# Nanobody variants against a PspA-associated domain-containing protein

The target is a PspA-associated domain-containing protein from Bacillota, possibly a single domain of it.

Target sequence: MIIRVLTEGQYRLDGNALAELDAMDDSLLDAVGAGDEQQFAERLRQVVELVQTRGKRIPDDELVESDLVIPAPDTTLEEARELFAGYPRNLR

Starting nanobody, numbered sequentially: QWQLVESGGGLVQAGGSLRLSCTASGFISSFKLVGWYRQTAGNEREWVAAISPGGYTFYADSVKGRFTISRDNAKNTVYLQMNSLKPEDTAVYYCAARKVGFIIAPGGEAYWGQGTPVTVSS

The two are predicted to dock like this:
């Protein structure tokens, strides 16, 4: 599975690391729901660290589409909340 | 194939209450985020409420304190309890669910129900 971390690059990540990543994404959403800025920042840092340490970096000169995209490591809780409160839709 | 079905809409007097239900054809617990949106004629859908994987709830300011979102995984259903209803709450209410939180999958954003109309008369 190919994962882009915004501002950081692309990584290949497989196996149990993907299951850990999925569970950490739940914790990120829970931190947003709870309004816990410190927990959000810490968990986002841990998510990025997991991908960067357990993943294999894909060279920047390879043109590969990402399967998943993770927000930049310095994304704030307020920026994350905008994904939910301002969810814009022109529905068909 | 995933389907979301809303129910519980109808006509109610101002100050009254309604409970909306959103039932999934698959496991509702497989979604990262489940929430409610509403739409009035000629306007974009507006977010109302959402529930996180761990059960934390959050609301738009316009409904906070009057509406409550809850989830029953055994019944595969998410509820919106609407109390102290006002004429401005009149809208079509949509349930929406996403399989991705902050990890975004291209092309796999949200699943929507067909909507349930709510009319609040003065």
């Amino acid at each position: 599975m190919i994962i882009r971390v915004l501002t950081e690059g692309q990584y290949r990540l497989d196996g149990n690391a993907l299951a850990e990543l999925d569970a950490m994404d739940d914790s990120l959403l829970d931190a947003v729901g709870a309004g816990d800025e410190q927990q959000f920042a810490e968990r986002l840092r841990q998510v990025v660290e997991l991908v960067q340490t357990r993943g294999k970096r894909i060279p920047d000169d390879e043109l590969v589409e990402s399967d998943l995209v993770i927000p930049a490591p310095d994304t704030t809780l307020e920026e994350a909340r905008e994904l939910f409160a301002g969810y814009p839709r022109n529905l068909r | 194939q995933w389907q979301l079905v809303e129910s519980g809409g109808g006509l109610v007097q101002a100050g009254g209450s309604l409970r909306l239900s959103c039932t999934a054809s698959g496991f509702i617990s497989s979604f990262k985020l489940v929430g409610w949106y509403r739409q009035t004629a000629g306007n974009e859908r507006e977010w109302v409420a959402a529930i996180s994987p761990g059960g934390y709830t959050f609301y738009a300011d316009s409904v906070k304190g009057r509406f409550t979102i809850s989830r029953d995984n055994a019944k595969n259903t998410v509820y919106l309890q609407m109390n102290s209803l006002k004429p401005e709450d009149t809208a079509v209410y949509y349930c929406a669910a996403r399989k991705v939180g902050f990890i975004i999958a291209p092309g796999g954003e949200a699943y929507w129900g067909q909507g349930t109309p709510v009319t609040v008369s003065s």

Every structure and binding effect described here is computed, and none is measured.

## Trial 1: P53D, G55P, R98Y and F102N

In the binder's CDR2 loop, Pro53 rests against target Asp26 and Leu29, while Gly55 grazes Asp30. In CDR3, Arg98 brushes target Leu83, Phe84 and Tyr87. Binder Phe102 sits among target Leu28, Phe40, Pro71, Ala80 and Leu83, its backbone hydrogen-bonded to Asp25.

Predicted affinity falls, so the starting design remains the parent sequence, on which the next changes are made. The variant has no reliable pose. Polar asparagine probably suits the hydrophobic pocket poorly, but any of the four changes could contribute.

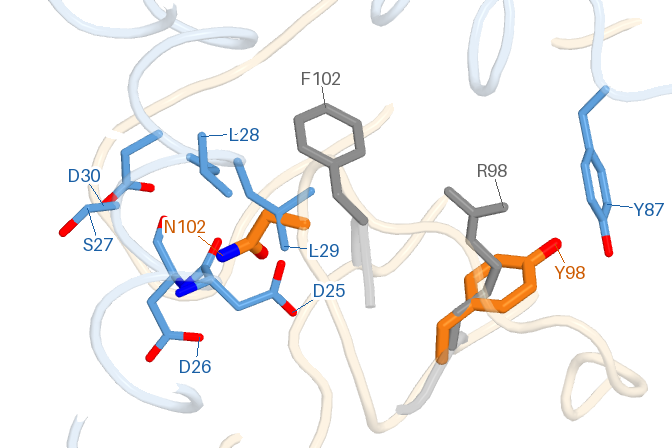
F102N and R98Y are laid onto the parent's pose, with old side chains gray, new ones orange, and target residues including Asp25, Leu28 and Tyr87 blue. Here and below, any dashes link polar atoms that lie close in one sampled model; the discussion ignores those that don't recur across predictions.

## Trial 2: R98L

Binder Arg98, lightly touching target Leu83, Phe84 and Tyr87, becomes leucine. The variant scores below the parent sequence. It cannot be placed with confidence, and arginine's sparse contacts do not explain the loss.

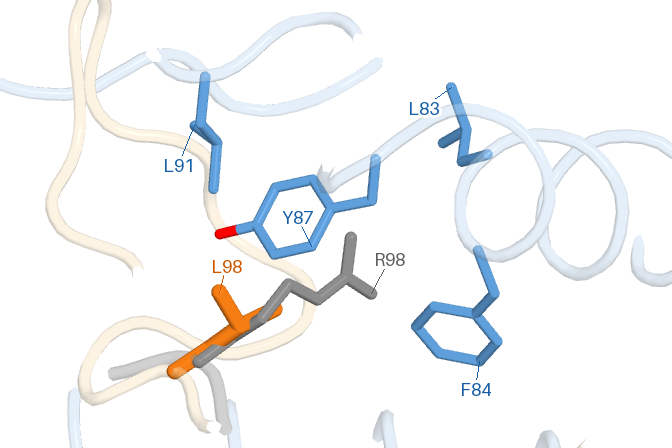
R98L is shown beside target Leu83, Phe84 and Tyr87.

## Trial 3: G101H

Histidine replaces binder Gly101, whose backbone hydrogen-bonds to Asp25 on a target helix. Predicted affinity falls, and no dependable pose emerges. A loop passing this close to the helix may need glycine's small size or backbone freedom.

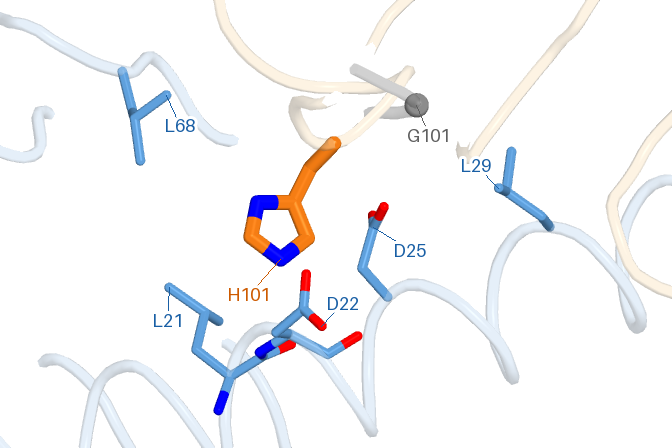
G101H appears near target Asp22, Asp25 and Leu29.

## Trial 4: F102L

Leucine replaces binder Phe102 in the pocket around target Leu28 and Phe40. Predicted affinity is about the same, and the parent sequence stays.

Leu102 keeps the backbone bond to target Asp25 and touches Leu28, Phe40, Ala80 and Phe84. The pocket apparently does not require an aromatic ring.

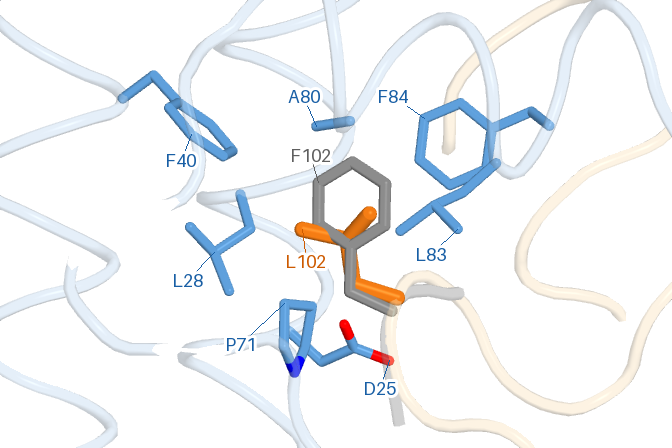
F102L is drawn among target Leu28, Phe40, Ala80 and Phe84.

## Trial 5: K32S, P53S, F102L and A105S

Lys32, in the binder's CDR1, forms salt bridges with target Asp22, Asp25 and Asp26. Binder Pro53 meets the same helix, Phe102 fills the pocket, and Ala105 skims target Asp67 and Leu68.

This combination scores below the parent sequence and lacks a trustworthy pose. Since F102L alone is tolerated, the loss probably involves the other changes.

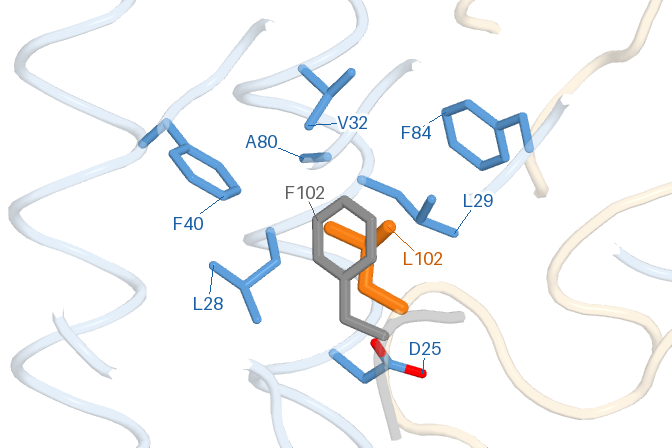
F102L is shown with target Leu28, Val32, Phe40 and Phe84.

## Trial 6: V100W

Val100, in the binder's CDR3, only just reaches target Asp25. With tryptophan in its place, predicted affinity rises, and V100W joins the parent sequence.

Trp100 spreads across target Leu21, Asp22, Asp25 and Leu68. Its broad ring likely buries surface that valine cannot reach, outweighing a lost hydrogen bond between binder Ser52 and target Asp30.

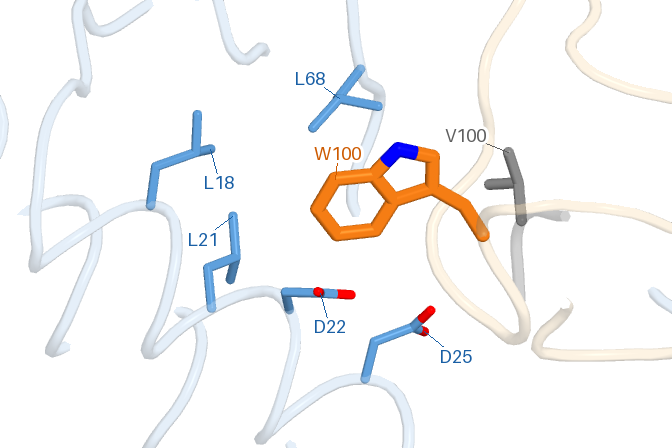
V100W appears with target Leu21, Asp22, Asp25 and Leu68.

## Trial 7: R98V

Binder Arg98, now resting on target Tyr87, becomes valine. The variant scores about level with the parent sequence and is not kept.

Val98 merely grazes target Leu91, while binder Ser52 and Gly54 gain hydrogen bonds to target Asp30, perhaps offsetting losses elsewhere. Arginine seems dispensable in this background, though the contacts do not say why leucine fares worse in the earlier one.

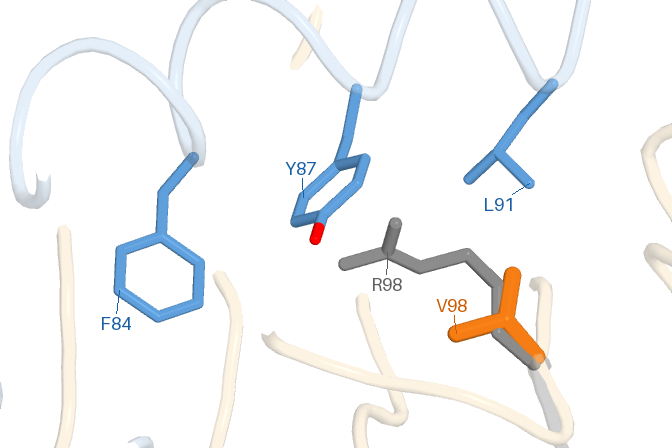
R98V is drawn near target Phe84, Tyr87 and Leu91.

## Trial 8: P106W

Tryptophan replaces binder Pro106, a CDR3 residue lying against Leu68 and Val69 on a target strand. Predicted affinity falls.

Trp106 keeps target Val69 and adds a backbone hydrogen bond with Asp67, but leaves Leu68. The large ring may be awkward to accommodate along this strand.

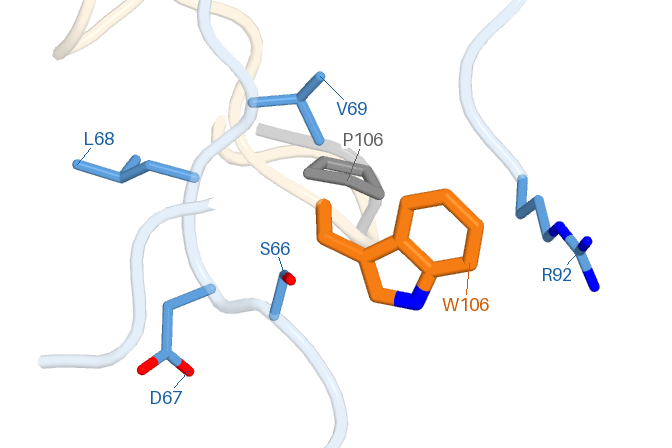
P106W is shown along target Ser66 through Val69.

## Trial 9: G101L, F102Y, A105K and A110M

Binder Gly101 and the pocket residue Phe102 both make backbone bonds to target Asp25. Binder Ala105 makes one to target Tyr87, while Ala110 has no stable partner. Together the changes score below the parent sequence.

The pose shifts. Leu101 touches target Leu29 and Phe84, Tyr102 loses target Phe40 and Ala80, and Lys105 pairs with target Asp67. Added bulk may displace the loop, though no single change can be blamed.

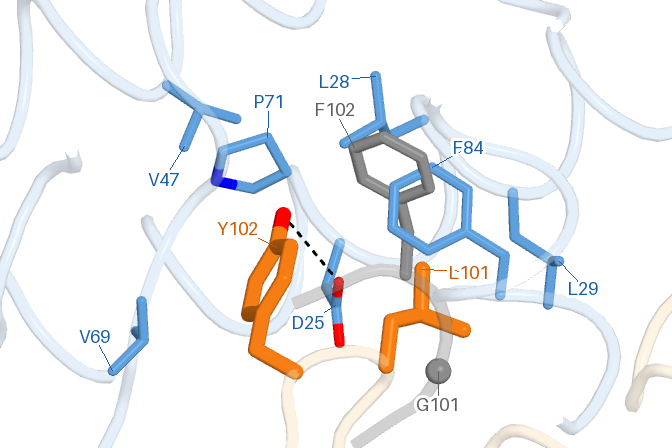
F102Y and G101L appear near target Asp25, Leu29 and Phe84, with the old binder laid onto the new pose.

## Trial 10: S52I, F58L, G101A and I103L

Binder Ser52 has no lasting contact, Phe58 covers target Val32, Gly33 and Phe84, and Gly101 bonds to target Asp25. Binder Ile103 also bonds to Asp25 while nestling against target Leu21, Leu68 and Ile70. Predicted affinity falls with these four changes.

Ile52 and Ala101 reach target Leu29, but Leu58 retains only target Phe84, and Leu103 loses its Asp25 bond. Hydrophobic character alone may not make up for altered shape.

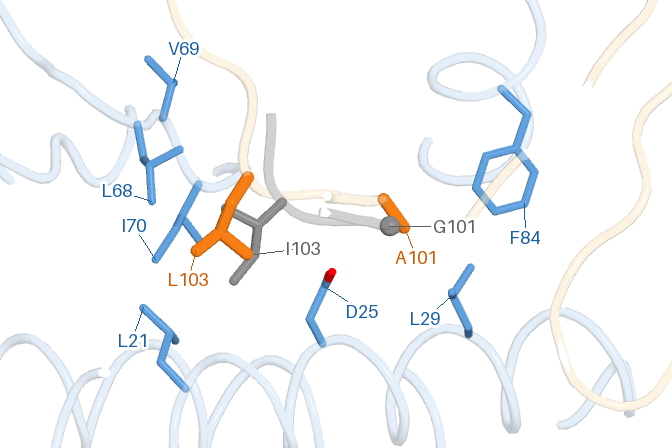
I103L and G101A are drawn with target Leu21, Asp25, Leu29 and Ile70.

## Trial 11: A110I

Isoleucine replaces binder Ala110, which has no consistent target contact. Predicted affinity holds steady, and alanine stays. Ile110 reaches Tyr87 in a target loop, but that contact seems to add little.

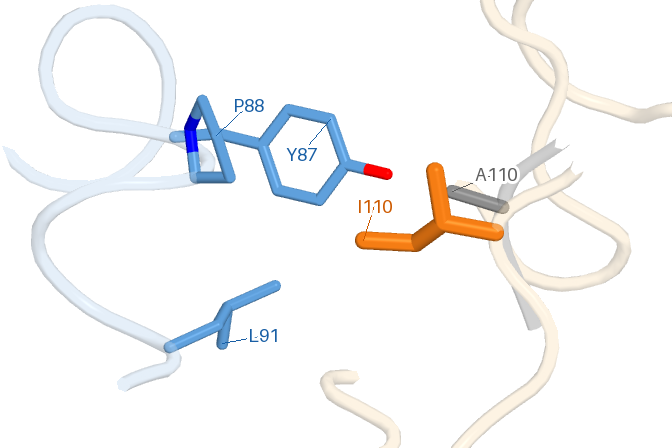
A110I is shown beside target Tyr87, Pro88 and Leu91.

## Trial 12: P106V

Binder Pro106, against target Leu68 and Val69, becomes valine. The variant roughly ties with the parent sequence, which is retained.

Val106 touches target Ser66 and Asp67 and makes the same backbone bond as tryptophan did. It too leaves Leu68, suggesting that tryptophan's problem is bulk rather than that lost contact.

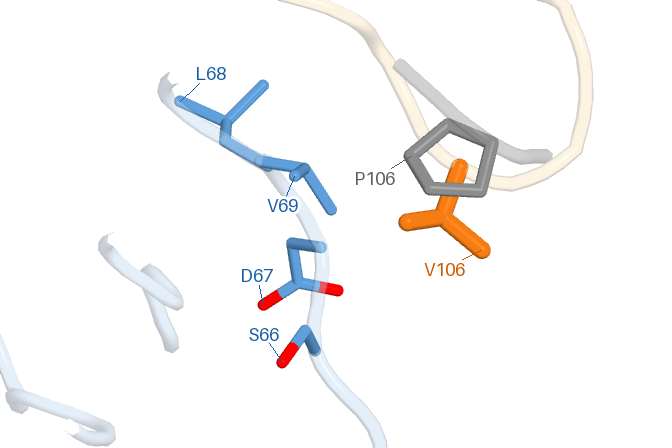
P106V appears alongside target Ser66 through Val69.

## Trial 13: F102I

Isoleucine replaces binder Phe102, currently touching target Leu28, Phe40, Pro71 and Ala80. The variant scores above the parent sequence, and F102I is carried forward.

Ile102 keeps target Leu28, Pro71 and the Asp25 bond, trading Phe40 and Ala80 for Leu29, Val32 and Phe84. Branching near the backbone may fit the helix more snugly, which would agree with leucine being neutral, albeit in an earlier parent.

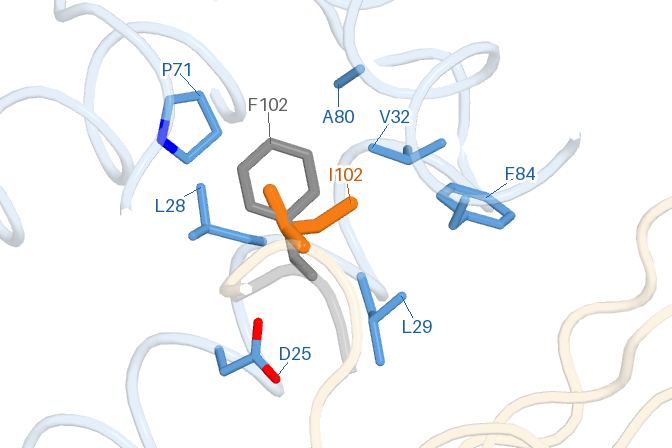
F102I is drawn among target Leu28, Leu29, Val32 and Phe84.

## Trial 14: R98V, W100E, A105H and G108D

Binder Trp100 covers target Leu18, Leu21, Asp22, Asp25 and Leu68. Binder Arg98 and Ala105 make only glancing contacts, and Gly108 has no steady one. Predicted affinity falls.

Glu100 abandons that patch for a salt bridge with target Arg89. Val98, His105 and Asp108 reach target Pro88, Leu68 and Asn90, respectively. Losing the aromatic cover is a plausible cause, though it is not isolated.

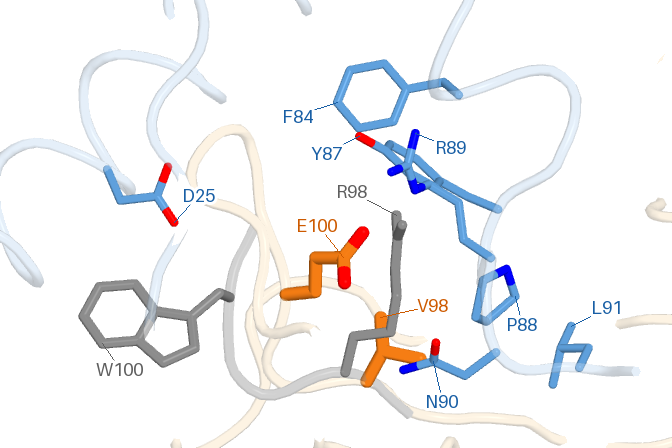
W100E and R98V are shown with target Asp25, Pro88 and Arg89.

## Trial 15: P106E

Glutamate replaces binder Pro106 beside target Leu68 and Val69. Predicted affinity is essentially unchanged, so proline remains.

Glu106 bonds to the backbone of target Asp67 and forms a salt bridge with Arg89. Such a charge pair may barely repay the cost of shedding water.

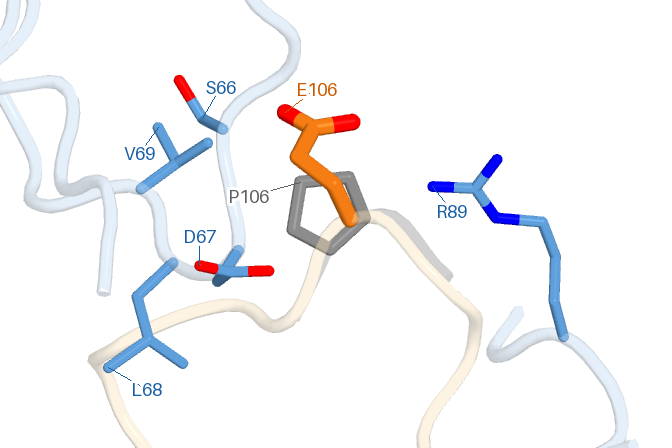
P106E appears near target Asp67, Val69 and Arg89.

## Trial 16: K32N, Y56N, W100F and E109D

Binder Lys32 pairs with target Asp22 and Asp26, and binder Tyr56 lies over target Asp30, Gly33 and Ala34. In CDR3, Trp100 covers the patch around target Asp22, while Glu109 lacks a regular partner. Predicted affinity rises, and all four changes enter the parent sequence.

Asn32 hydrogen-bonds to target Asp22 and Asp25, and Asn56 to target Asp30. Phe100 keeps most of tryptophan's contacts, Asp109 meets target Pro88, and binder Lys99 gains a salt bridge to target Asp22. The reorganized polar network may help, but this trial cannot divide the credit.

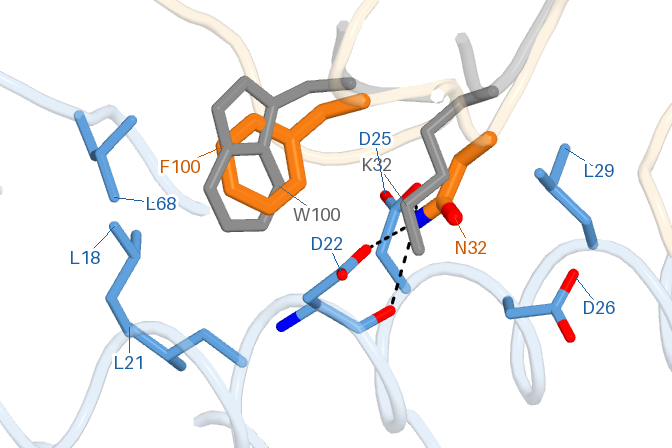
W100F and K32N are drawn with target Leu18, Asp22, Asp25 and Asp26.

## Trial 17: N32K

Binder Asn32, hydrogen-bonded to target Asp22 and Asp25, returns to lysine. The variant scores far below the parent sequence.

Lys32 regains salt bridges to target Asp22 and Asp26, but binder Lys99 loses its bridge, and Phe100 loses target Leu18 and Asp22. The two lysines may compete for one aspartate. Asparagine matters in this background, even though charge alone would suggest lysine.

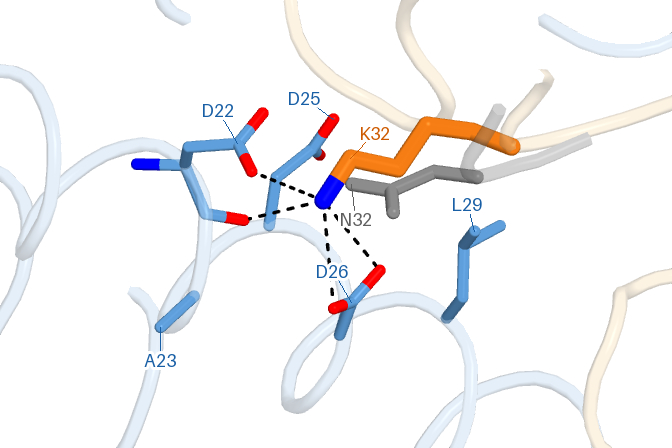
N32K is shown facing target Asp22, Asp25 and Asp26.

## Trial 18: G101N, I102Y, A105V and A110K

Binder Gly101 bonds to target Asp25, Ile102 fills the pocket, and Ala105 skims the target strand. Binder Ala110 now touches target Pro88 and pairs its backbone with Arg89 and Leu91.

Predicted affinity falls sharply, with no reliable pose to interpret. The cause is unresolved, although replacing Gly101 and putting tyrosine at 102 both echo earlier losses.

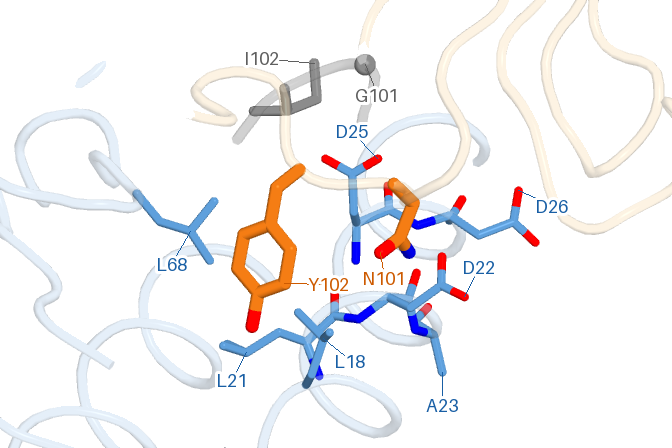
I102Y and G101N are laid onto the parent's pose near target Leu21, Asp22 and Asp25.

## Trial 19: G101V

Valine replaces binder Gly101, whose backbone bonds to target Asp25. The result scores far below the parent sequence.

Val101 keeps that bond and touches target Leu29 and Phe84, while binder Ile102 loses both of them and Pro71. The added side chain appears to crowd its neighbor away from those partners.

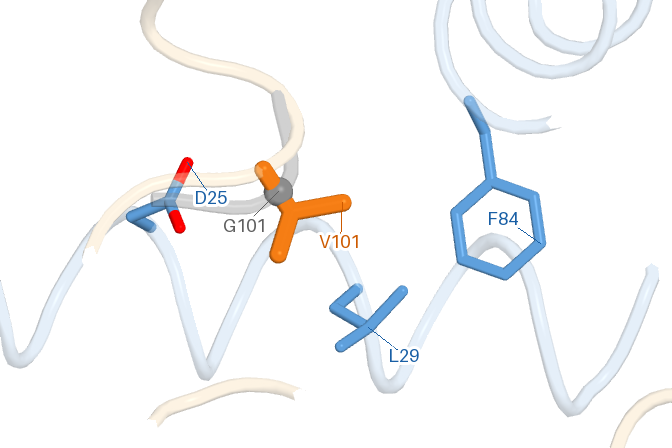
G101V appears with target Asp25, Leu29 and Phe84.

## The resulting design and what the target favors

The best design is that of trial 16, carrying K32N, Y56N, V100F, F102I and E109D relative to the start. It scores far above the starting sequence, with a confidently predicted interface.

Final sequence: QWQLVESGGGLVQAGGSLRLSCTASGFISSFNLVGWYRQTAGNEREWVAAISPGGNTFYADSVKGRFTISRDNAKNTVYLQMNSLKPEDTAVYYCAARKFGIIIAPGGDAYWGQGTPVTVSS

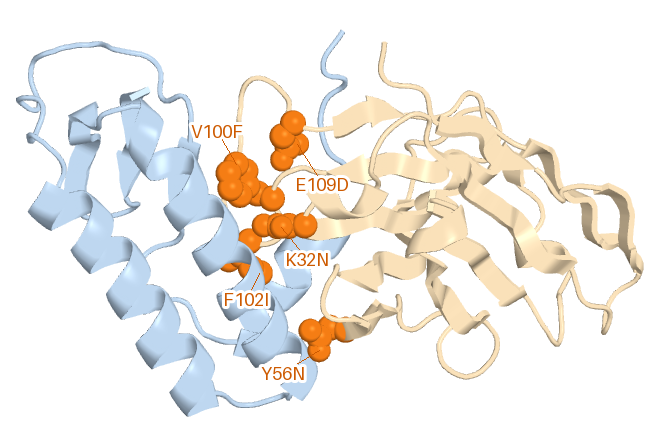
The whole complex shows the target in pale blue and the binder in pale orange, with side chains that differ from the start as orange spheres.

The predictions favor an interface centered on CDR3: an aromatic residue at 100, glycine at 101, and a hydrophobic residue at 102, where isoleucine does best among those tried. The backbone of binder residues 101 to 103 holds target Asp25, Ile103 covers target Leu21, Leu68 and Ile70, and Ile104 pairs with the backbone of target Val69.

Against the acidic helix, they favor asparagine at binder position 32 alongside Lys99. Binder Leu33, Trp47 and Phe58 gather around target Phe84, and binder residues 109 to 112 line the target's Pro88 to Leu91 loop. These contacts have no separately demonstrated benefit, and neither does Asn56.

The predictions argue against a side chain at binder position 101, tryptophan at 106 and restoring lysine at 32. Less certainly, because the evidence comes from combined changes, they disfavor glutamate at 100 and polar groups at 102. An added salt bridge or contact is best judged by what it costs the neighboring residues.